Scientist: The target is a bacterial putative 2'-deoxynucleoside 5'-phosphate N-hydrolase 1: MIVYCAGPIRGDQTYLKSYLEIIQYVENLGITALSEMNSKFTSSIPLTDKQIYTRDVKWIDGSDAMVAEVSGASLGVGFEIAYALFVKKIPVLALYNESVQKISSMISGCTNPNLTVKSYKDDDSLRKEVKAFLLKHKK

The starting binder is an antibody Fv: VH: EVQLVESGGGLVQPGGSLRLSCAASGFTFDDYGMNWVRQAPGKGLEWVSWINGSGDKTYYADSVKGRFTISRDNAKNSLSLQMNSLRDEDTAVYYCARSGYSESPYKMDVWGQGTTVTVSS VL: DIQMTQSPSSVSASVGDRVTITCRASQGIGYFLAWYQQKPGKAPKFLIYASSVLESGVPSRFSGSGSGTDFTLTISSLQPEDFATYYCLQGFRAPFTFGGGTKVEIK

In silico complex, binder last:
């Protein structure tokens, strides 16, 4: 099983720690976590914007599911979720910290049946939601 | 409370063997990678070995590869390091540490207090 | 193997001083760098991972930066409790390697 892990690296970094936890936990389940923040898939040489775009789209194209951290604002994460839901039509888990008063209405109001939106309060609840989602969609 | 406790250190002759253990409590053990890190007297830190949450993948420092074996028992919340063919340069305090990043064990957020291994004639 | 070169090897500074510690990797390691603090006779304490992310409970006077090969740990206003040895660790490729350490002494 291959899972694309989406999260803000450049935008709002308040929830970068939670994004890194998603990647770690997916790998600990024995599942491939595609992410720029997974050293297994990270280049030692800086990539251009075109190379990053091409890589990330190719990674999503090859993924069975997506897990995204959506607590903070990120144009990139929003783009990737839309691509996964409407072009690739794969399951997406969107996770946000329960302390966030409002996430984007484009996520919270989305009616696509492949999108699951869940909150978490700590690492344990985050891991529980990730595990439940991935086991449900494991082929 | 998250806690790691090492045991099994002691005095051993060169060429001997020793098995270190690390007992984990207060967290879901199999969700984390585990590490051994050592520190020789008066020296810096040296990463020794890592094992993933399920126990099916391991890495070793070149200095211990082929002599040391990391293993875990997730039913007992226990990490082990089997050390064979011990050398004088293996003398150190050995720490167990959990890592927060599966294939990249640099996030070692909880450490034990260490157990001392002395290799001498 | 990736070599981590830490500098300086030691520094003497006064309370309130800004202290900067550097690590250089022998090849690019992306963001996969951590910083640890160790006081004499104690286990290392985790400070920073992913180059710049502070662990919970780490005082905000600590900050990390860098990517690729050049990384810094900064203590913006040195406190007496910051007397310790600091280590960087690359977590990019096995075998994972620590820097040689930087001892921070309070004048």
């Amino acid at each position: 099983m291959i899972v694309y892990c989406a999260g803000p690296i450049r935008g709002d970094q308040t929830y970068l720690k939670s994004y890194l936890e998603i990647i770690q936990y997916v790998e600990n389940l024995g599942i491939t976590a595609l992410s720029e923040m997974n050293s297994k898939f990270t280049s030692s040489i800086p990539l251009t914007d075109k190379q990053i775009y091409t890589r990330d789209v190719k990674w999503i194209d090859g993924s069975d599911a997506m897990v995204a951290e959506v607590s903070g604002a990120s144009l990139g994460v929003g783009f990737e979720i839309a691509y996964a839901l409407f072009v690739k039509k794969i399951p997406v888990l969107a996770l946000y910290n329960e302390s966030v008063q409002k996430i984007s209405s484009m996520i919270s109001g989305c009616t696509n049946p492949n999108l699951t939106v869940k909150s978490y309060k700590d690492d344990d609840s985050l891991r529980k939601e990730v595990k439940a989602f991935l086991l449900k969609h494991k082929k | 409370e998250v806690q790691l406790v090492e045991s099994g250190g002691g005095l051993v002759q060169p060429g001997g063997s020793l098995r270190l253990s690390c007992a984990a409590s207060g967290f879901t053990f199999d969700d984390y990678g585990m590490n051994w890190v050592r520190q020789a007297p008066g020296k810096g830190l040296e990463w020794v070995s890592w094992i993933n949450g399920s126990g099916d993948k391991t890495y070793y420092a070149d200095s211990v590869k082929g002599r040391f074996t990391i293993s875990r028992d997730n039913a007992k919340n226990s990490l082990s390091l089997q050390m064979n063919s011990l050398r004088d340069e293996d003398t150190a305090v050995y720490y167990c540490a959990r890592s927060g990043y599966s294939e990249s064990p640099y996030k070692m957020d909880v450490w034990g207090q260490g157990t001392t291994v002395t290799v001498s004639s | 193997d990736i070599q981590m070169t830490q500098s300086p090897s030691s520094v003497s500074a006064s309370v309130g001083d800004r202290v900067t510690i550097t690590c250089r990797a022998s090849q690019g390691i992306g963001y996969f760098l951590a910083w640890y603090q160790q006081k004499p006779g104690k286990a290392p304490k985790f400070l920073i991972y992913a180059s710049s992310v502070l662990e919970s409970g780490v005082p905000s006077r600590f900050s990390g930066s860098g990517s690729g090969t050049d990384f810094t740990l900064t203590i913006s206003s040195l406190q007496p409790e910051d007397f310790a040895t600091y280590y960087c660790l690359q977590g990019f490729r096995a075998p994972f390697t620590f820097g040689g350490g930087t001892k921070v002494e309070i004048k």

Where do they meet?

Colleague: Every structure and binding outcome here is a computed prediction, not a measurement. H: and L: mark the antibody's heavy and light chains, target residues have no prefix, and numbering is sequential along each chain.

The site combines a helical face with neighboring loops. On the helix, L:Y49 rests against L20, L:V53 meets L16 and K17, and L:S56 hydrogen-bonds to K17. In the loops, L:Y31 covers M37, L:F32 lies across M37, N38, S39 and T42, and L:F92 contacts T42 and S44. L:R93 hydrogen-bonds to the S39 backbone, and H:E103 leans on K40.

Scientist: Does the mutant with H:E103D and H:S104L outperform the starting design?

Colleague: No, predicted performance is on par, so the start remains the running best. In CDR-H3, the shorter aspartate turns simple packing against K40 into a salt bridge. Leucine reaches Q24, whereas serine only grazes S39. New contacts do not automatically bring a net gain.

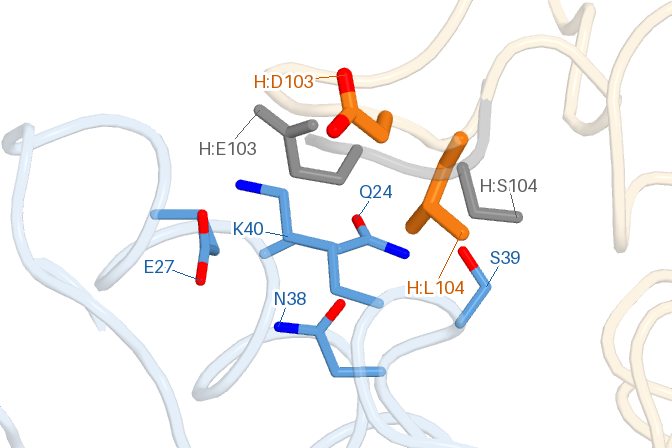
H:E103D and H:S104L near Q24, S39 and K40, with old side chains gray, new ones orange and target residues blue. In every panel, a dashed line is a polar contact in that particular model; the text goes by what most predictions agree on, which may be fewer bonds.

Scientist: Do H:D31Q and H:G100T weaken or strengthen the grip?

Colleague: Neither, the modeled grip is essentially unchanged. H:31 hardly reaches N28 with either side chain. Threonine replaces glycine's faint contact with hydrogen bonds to Q24, but these may only repay the cost of taking polar groups out of water.

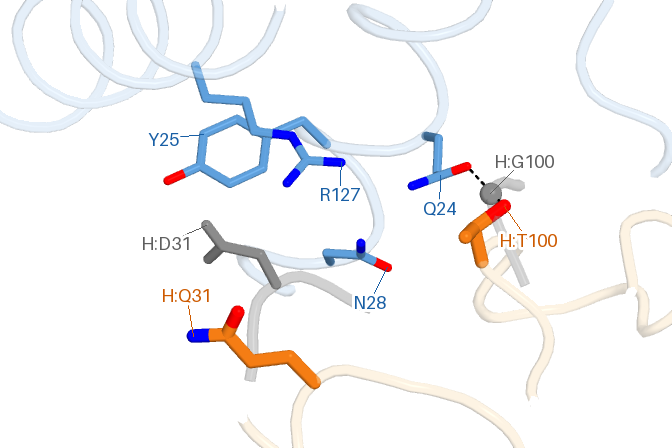
H:G100T and H:D31Q with target Q24, Y25, N28 and R127.

Scientist: Is the mutant with H:K107H, L:G28N and L:F92Q a better binder than the running best?

Colleague: No, it is predicted to be far poorer, and it has no reliable bound position. Originally, H:K107 only brushes E21 and Q24, and L:G28 brushes S44. That makes losing the L:F92 ring against T42 and S44 the likeliest cause, though the swaps are not separated.

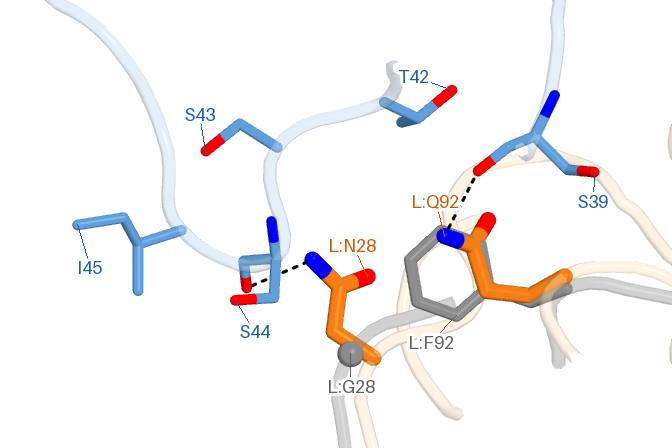
L:F92Q and L:G28N beside target S39, T42 and S44.

Scientist: Do H:Y101V and L:R93S give better affinity?

Colleague: No, predicted affinity is poorer, and the docking becomes uncertain. The tyrosine only skims I23 and Q24, while the arginine bonds to the S39 backbone. Serine is probably too short to do that job, although valine could share the blame.

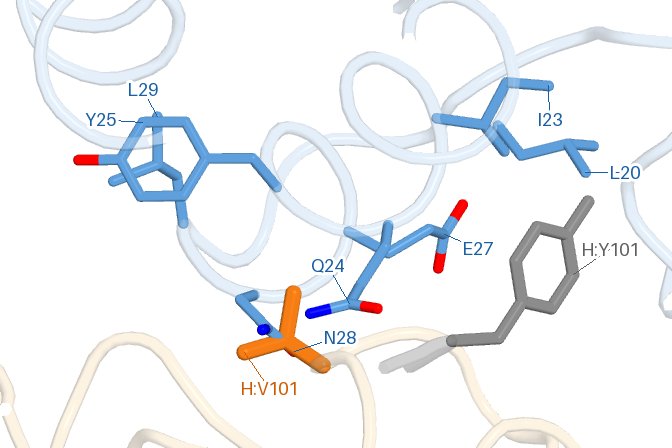
H:Y101V laid onto the earlier design's pose, near I23, Q24 and N28.

Scientist: Is the mutant with H:Y101L and L:F92R worth synthesizing for tighter binding?

Colleague: No, it is expected to bind far worse, with no dependable pose. Leucine replaces a lightly engaged tyrosine, while arginine puts a flexible, charged chain where a flat ring meets T42 and S44. Suspicion again falls on L:92.

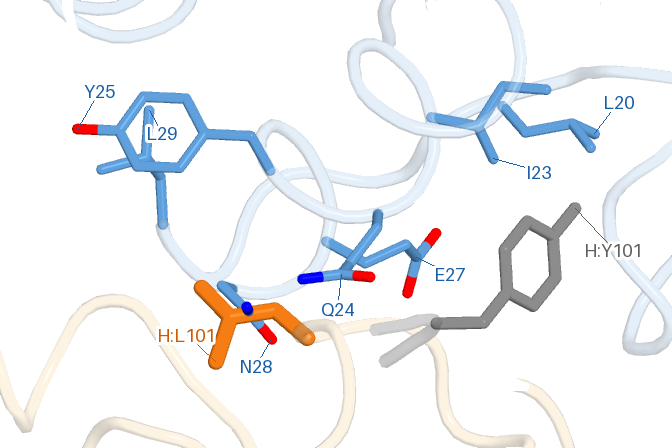
H:Y101L laid onto the earlier design's pose, near I23, Q24 and E27.

Scientist: What is the expected outcome of L:E55Q with L:F92D?

Colleague: Binding is predicted to be severely impaired, and the antibody cannot be placed with confidence. L:E55 has only a marginal contact with K17, whereas aspartate removes the ring at L:92. Neutral, positive and negative replacements there all accompany large losses, suggesting that lost packing matters more than any particular charge.

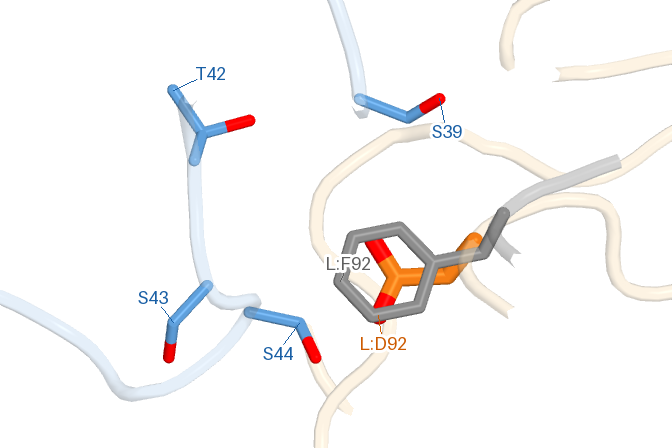
L:F92D beside target S39, T42, S43 and S44.

Scientist: Does the combination of H:S102A, H:S104N and L:V53I outperform the running best?

Colleague: No, its computed performance is about level. Alanine meets Q24 where serine has no lasting contact, H:104 still only grazes S39, and isoleucine covers L16 and K17 just as valine does. Elsewhere, H:Y101 gains a hydrogen bond to R127 while L:S56 loses its bond to K17, so the changes may cancel.

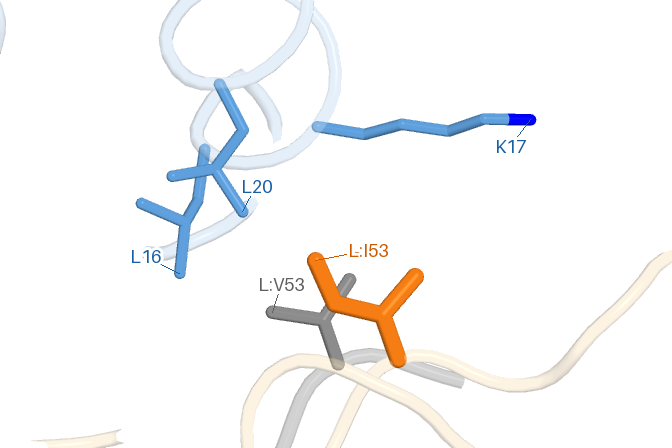
L:V53I with target L16, K17 and L20.

Scientist: Do H:Y101R and L:G28F loosen or tighten the hold?

Colleague: Neither, the predicted hold is much the same. Arginine settles against N28 in place of tyrosine's light touch on I23 and Q24. Phenylalanine spreads over S44, I45 and P46, where glycine scarcely reaches S44. The contacts do not explain why that extra surface brings no gain.

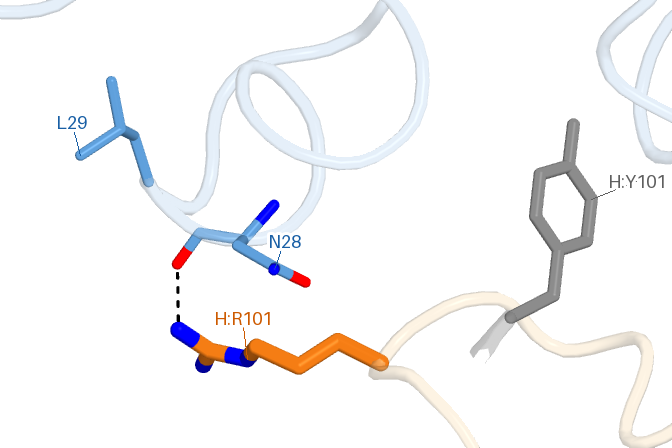
H:Y101R near N28 and L29, with the old binder laid onto the new pose.

Scientist: Is the version with H:E103D and L:G91H a better binder?

Colleague: Yes, it is predicted to be better, and both swaps carry forward into the new running best. Aspartate keeps the K40 packing and adds a salt bridge, despite sitting near the like-charged E27. Histidine, like glycine, barely reaches S39. Elsewhere, H:Y101 packs against and hydrogen-bonds to R127, and H:Y106 meets Q24. The same salt bridge brings no gain alongside H:S104L, so the benefit may depend on how the loops settle together.

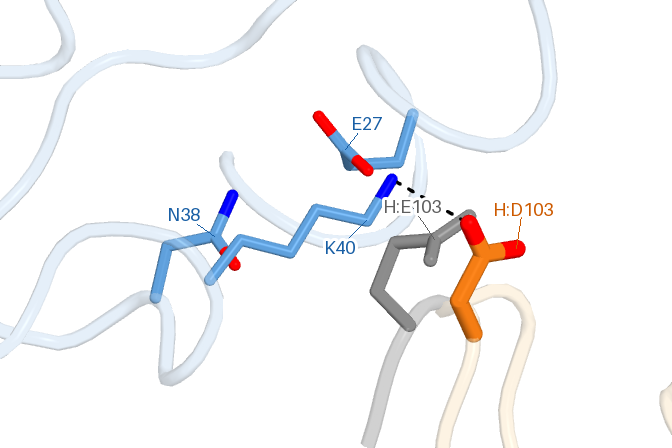
H:E103D with target E27, N38 and K40.

Scientist: Do H:G100S and H:Y101T improve affinity over this new running best?

Colleague: No, modeled affinity is about equal. Serine adds only a faint touch on Q24. Tyrosine contacts Q24, Y25, N28 and R127, and the smaller threonine keeps just N28. In possible compensation, H:Y106 bonds to the M37 backbone and H:D103 is no longer close to E27.

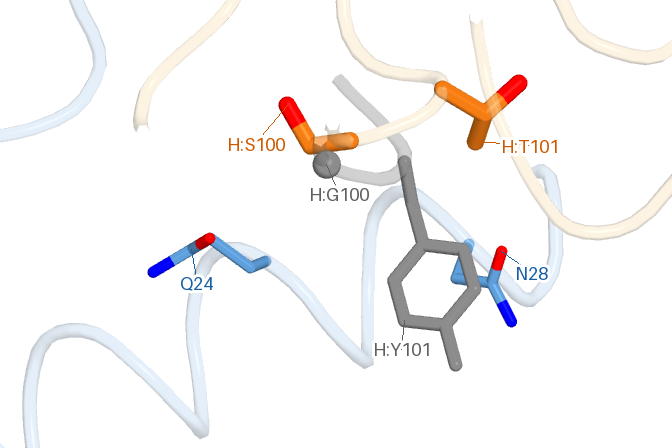
H:Y101T and H:G100S near Q24 and N28, with the old binder laid onto the new pose.

Scientist: Would a mutant with H:D31T, H:Y101W and L:F32S be worth making?

Colleague: No, it is predicted to bind far worse and finds no convincing pose. H:D31 is marginal at N28, but serine removes the L:F32 ring that spans M37, N38, S39 and T42. That is a plausible cause, though bulky tryptophan may also upset the contacts H:Y101 makes with the helix and R127.

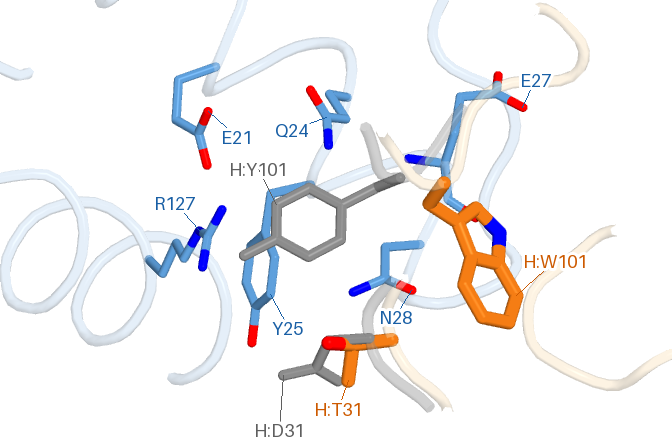
H:Y101W and H:D31T with target Q24, Y25, N28 and R127.

Scientist: What should I expect from L:Y31F with L:H91N?

Colleague: Predicted binding is comparable, so the running best stands. Phenylalanine keeps the M37 contact and adds I9, both nonpolar partners, so the tyrosine hydroxyl looks dispensable. Asparagine grazes S39 as histidine does, which suggests that histidine is not uniquely required at L:91.

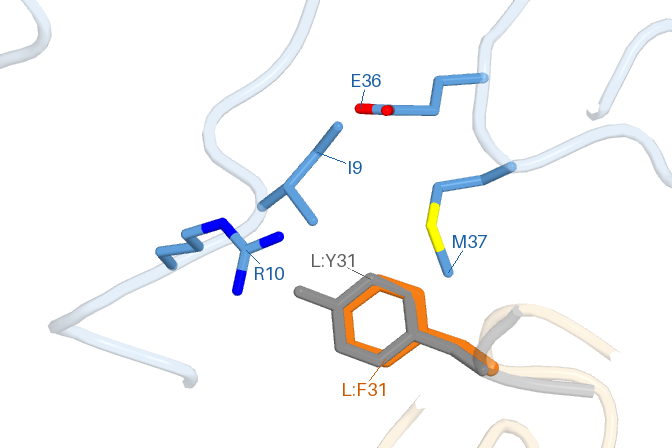
L:Y31F with target I9, R10, E36 and M37.

Scientist: Does the mutant with L:V53L, L:F92Y and L:R93N outperform the running best?

Colleague: No, it underperforms in the prediction. Leucine still covers L16 and K17. Tyrosine preserves the ring's packing on S39, T42 and S44 and adds bonds to the T42 and S44 backbone. Asparagine, however, loses arginine's bonds to the S39 and T42 backbone. Elsewhere, H:Y101 trades R127 for E27, H:D103 no longer sits near E27, and the L:L54 backbone bonds to K17. Losing arginine's reach may outweigh the gains, which would fit the L:R93S mutant too.

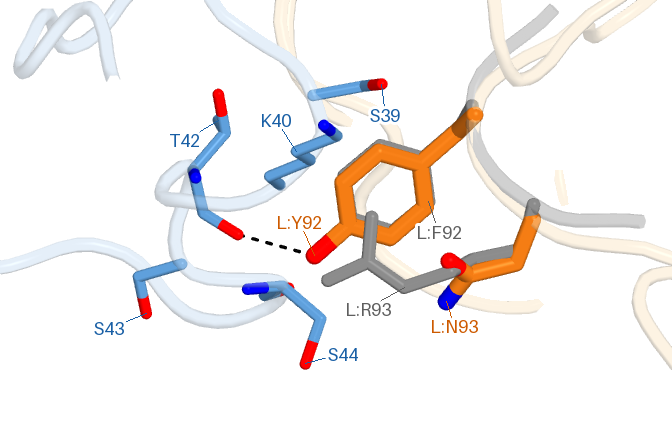
L:F92Y and L:R93N beside target S39, T42 and S44.

Scientist: Do H:G100T and L:F32Y weaken or strengthen the grip?

Colleague: They greatly weaken the predicted grip, leaving no trustworthy pose. H:G100 has no stable contact here, and threonine is tolerated there in an earlier mutant, so L:F32Y is the stronger suspect. The ring's seat against M37, N38, S39 and T42 may have no room for an added hydroxyl.

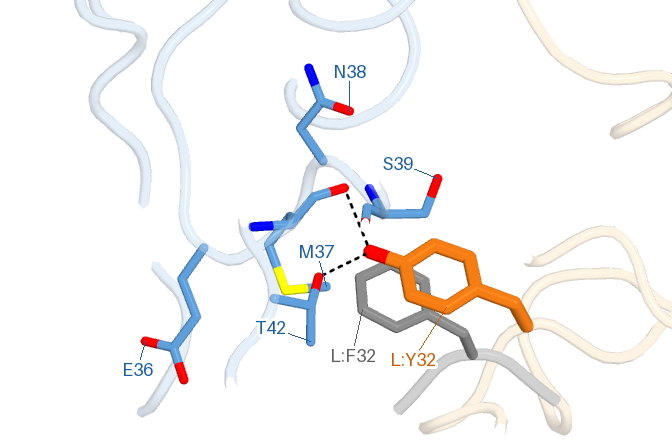
L:F32Y with target M37, N38, S39 and T42.

Scientist: Do L:S52I and L:A94P make a better binder?

Colleague: Yes, the mutant is computed to bind better and becomes the running best. Isoleucine gives up serine's hydrogen bond to Q13 and packs against Q13 and L16, plausibly burying more nonpolar surface. Neither residue at L:94 holds a target contact, though proline might stiffen CDR-L3 beside L:F92 and L:R93. Meanwhile H:Y101 loses R127, and H:D103 is no longer near E27. Either swap could be responsible.

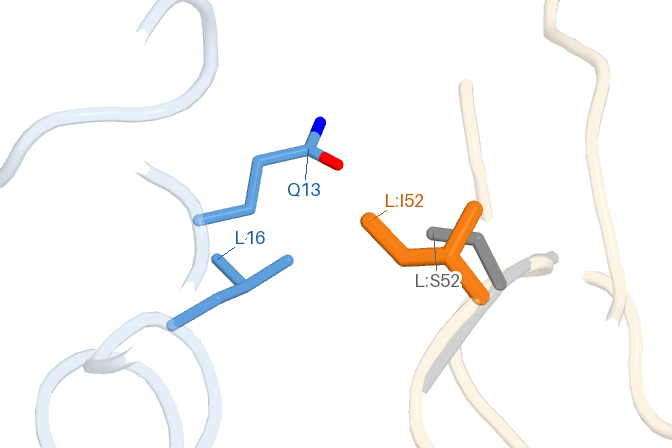
L:S52I with target Q13 and L16.

Scientist: Do H:D103Q, H:Y106L and L:R93E give better affinity than that?

Colleague: No, expected affinity is poorer. Neutral glutamine still touches K40 but cannot form the salt bridge, and leucine loses tyrosine's contact with Q24. Glutamate cannot donate arginine's hydrogen bonds to the S39 and T42 backbone. A new bond from the L:F92 backbone to S39 apparently does not cover these losses.

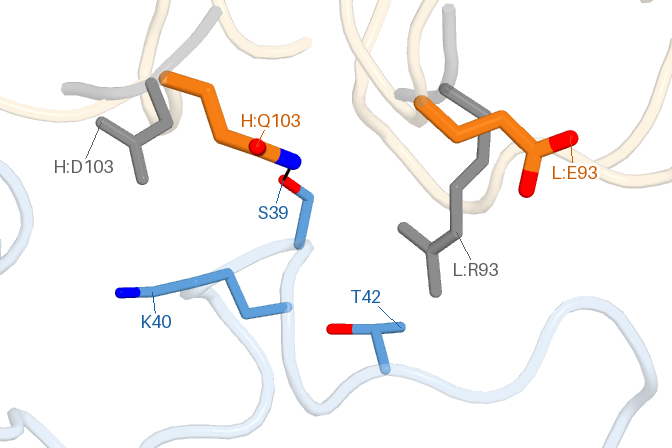
H:D103Q and L:R93E with target S39, K40 and T42.

Scientist: Is the mutant with H:D30S, H:S104Y and L:F96L worth synthesizing for tighter binding?

Colleague: Yes, likely so: predicted binding improves, and all three swaps are kept. Tyrosine lies against K40 where serine has no steady contact, while H:D103 gives up its packing there. An aromatic ring suits the long hydrocarbon stem of lysine. H:30 and L:96 have no lasting target contact before or after, but indirect contributions remain possible.

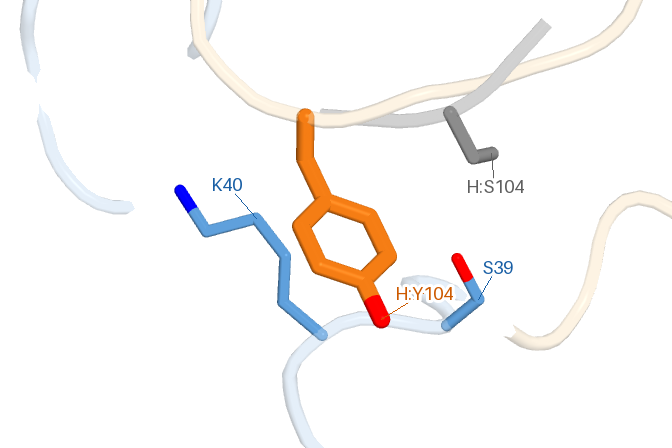
H:S104Y near S39 and K40, with the old binder laid onto the new pose.

Scientist: Which design comes out best overall?

Colleague: That last mutant, which is predicted to bind far better than the start and has a confidently modeled interface. It carries H:D30S, H:E103D, H:S104Y, L:S52I, L:G91H, L:A94P and L:F96L: VH: EVQLVESGGGLVQPGGSLRLSCAASGFTFSDYGMNWVRQAPGKGLEWVSWINGSGDKTYYADSVKGRFTISRDNAKNSLSLQMNSLRDEDTAVYYCARSGYSDYPYKMDVWGQGTTVTVSS VL: DIQMTQSPSSVSASVGDRVTITCRASQGIGYFLAWYQQKPGKAPKFLIYASIVLESGVPSRFSGSGSGTDFTLTISSLQPEDFATYYCLQHFRPPLTFGGGTKVEIK

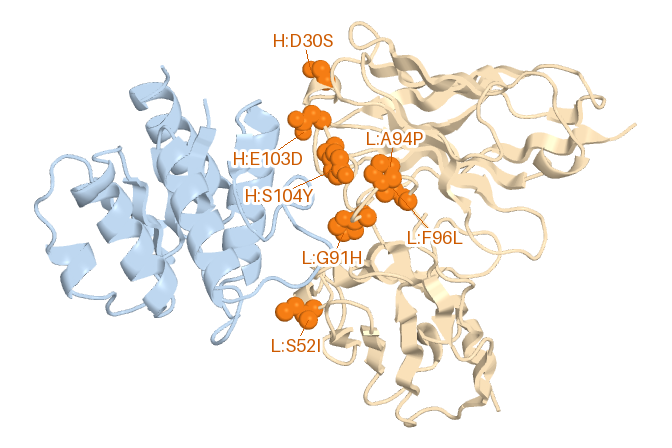
The final complex, with the target pale blue, the binder pale orange and side chains that differ from the start as orange spheres.

Scientist: So what does this target want from a binder?

Colleague: The predictions favor preserving the light chain's hold on the loop from M37 to S44: phenylalanines at L:32 and L:92, arginine at L:93 to reach the backbone, and an aromatic ring at L:31 over M37. Around the helix, they favor nonpolar side chains at L:52 and L:53 against L16, with L:Y49 on L20 and L:S56 bonding to K17.

In CDR-H3, the favored design places tyrosines at H:101 and H:106 against Q24, another at H:104 against K40, and the H:G100 backbone in a bond to N28. H:101 appears adaptable, since mutants carrying arginine or threonine there hold level. H:D103, L:H91 and L:P94 arrive in improved mutants, but their individual effects are unresolved.

The predictions argue against replacing the L:92 ring with a nonaromatic polar or charged side chain, shrinking L:32 or adding a hydroxyl to it, and putting a short or acidic residue at L:93. These are inferences from combined swaps, but they agree: extra contacts often leave predicted binding unchanged, while every mutant that alters one of those three positions fares worse.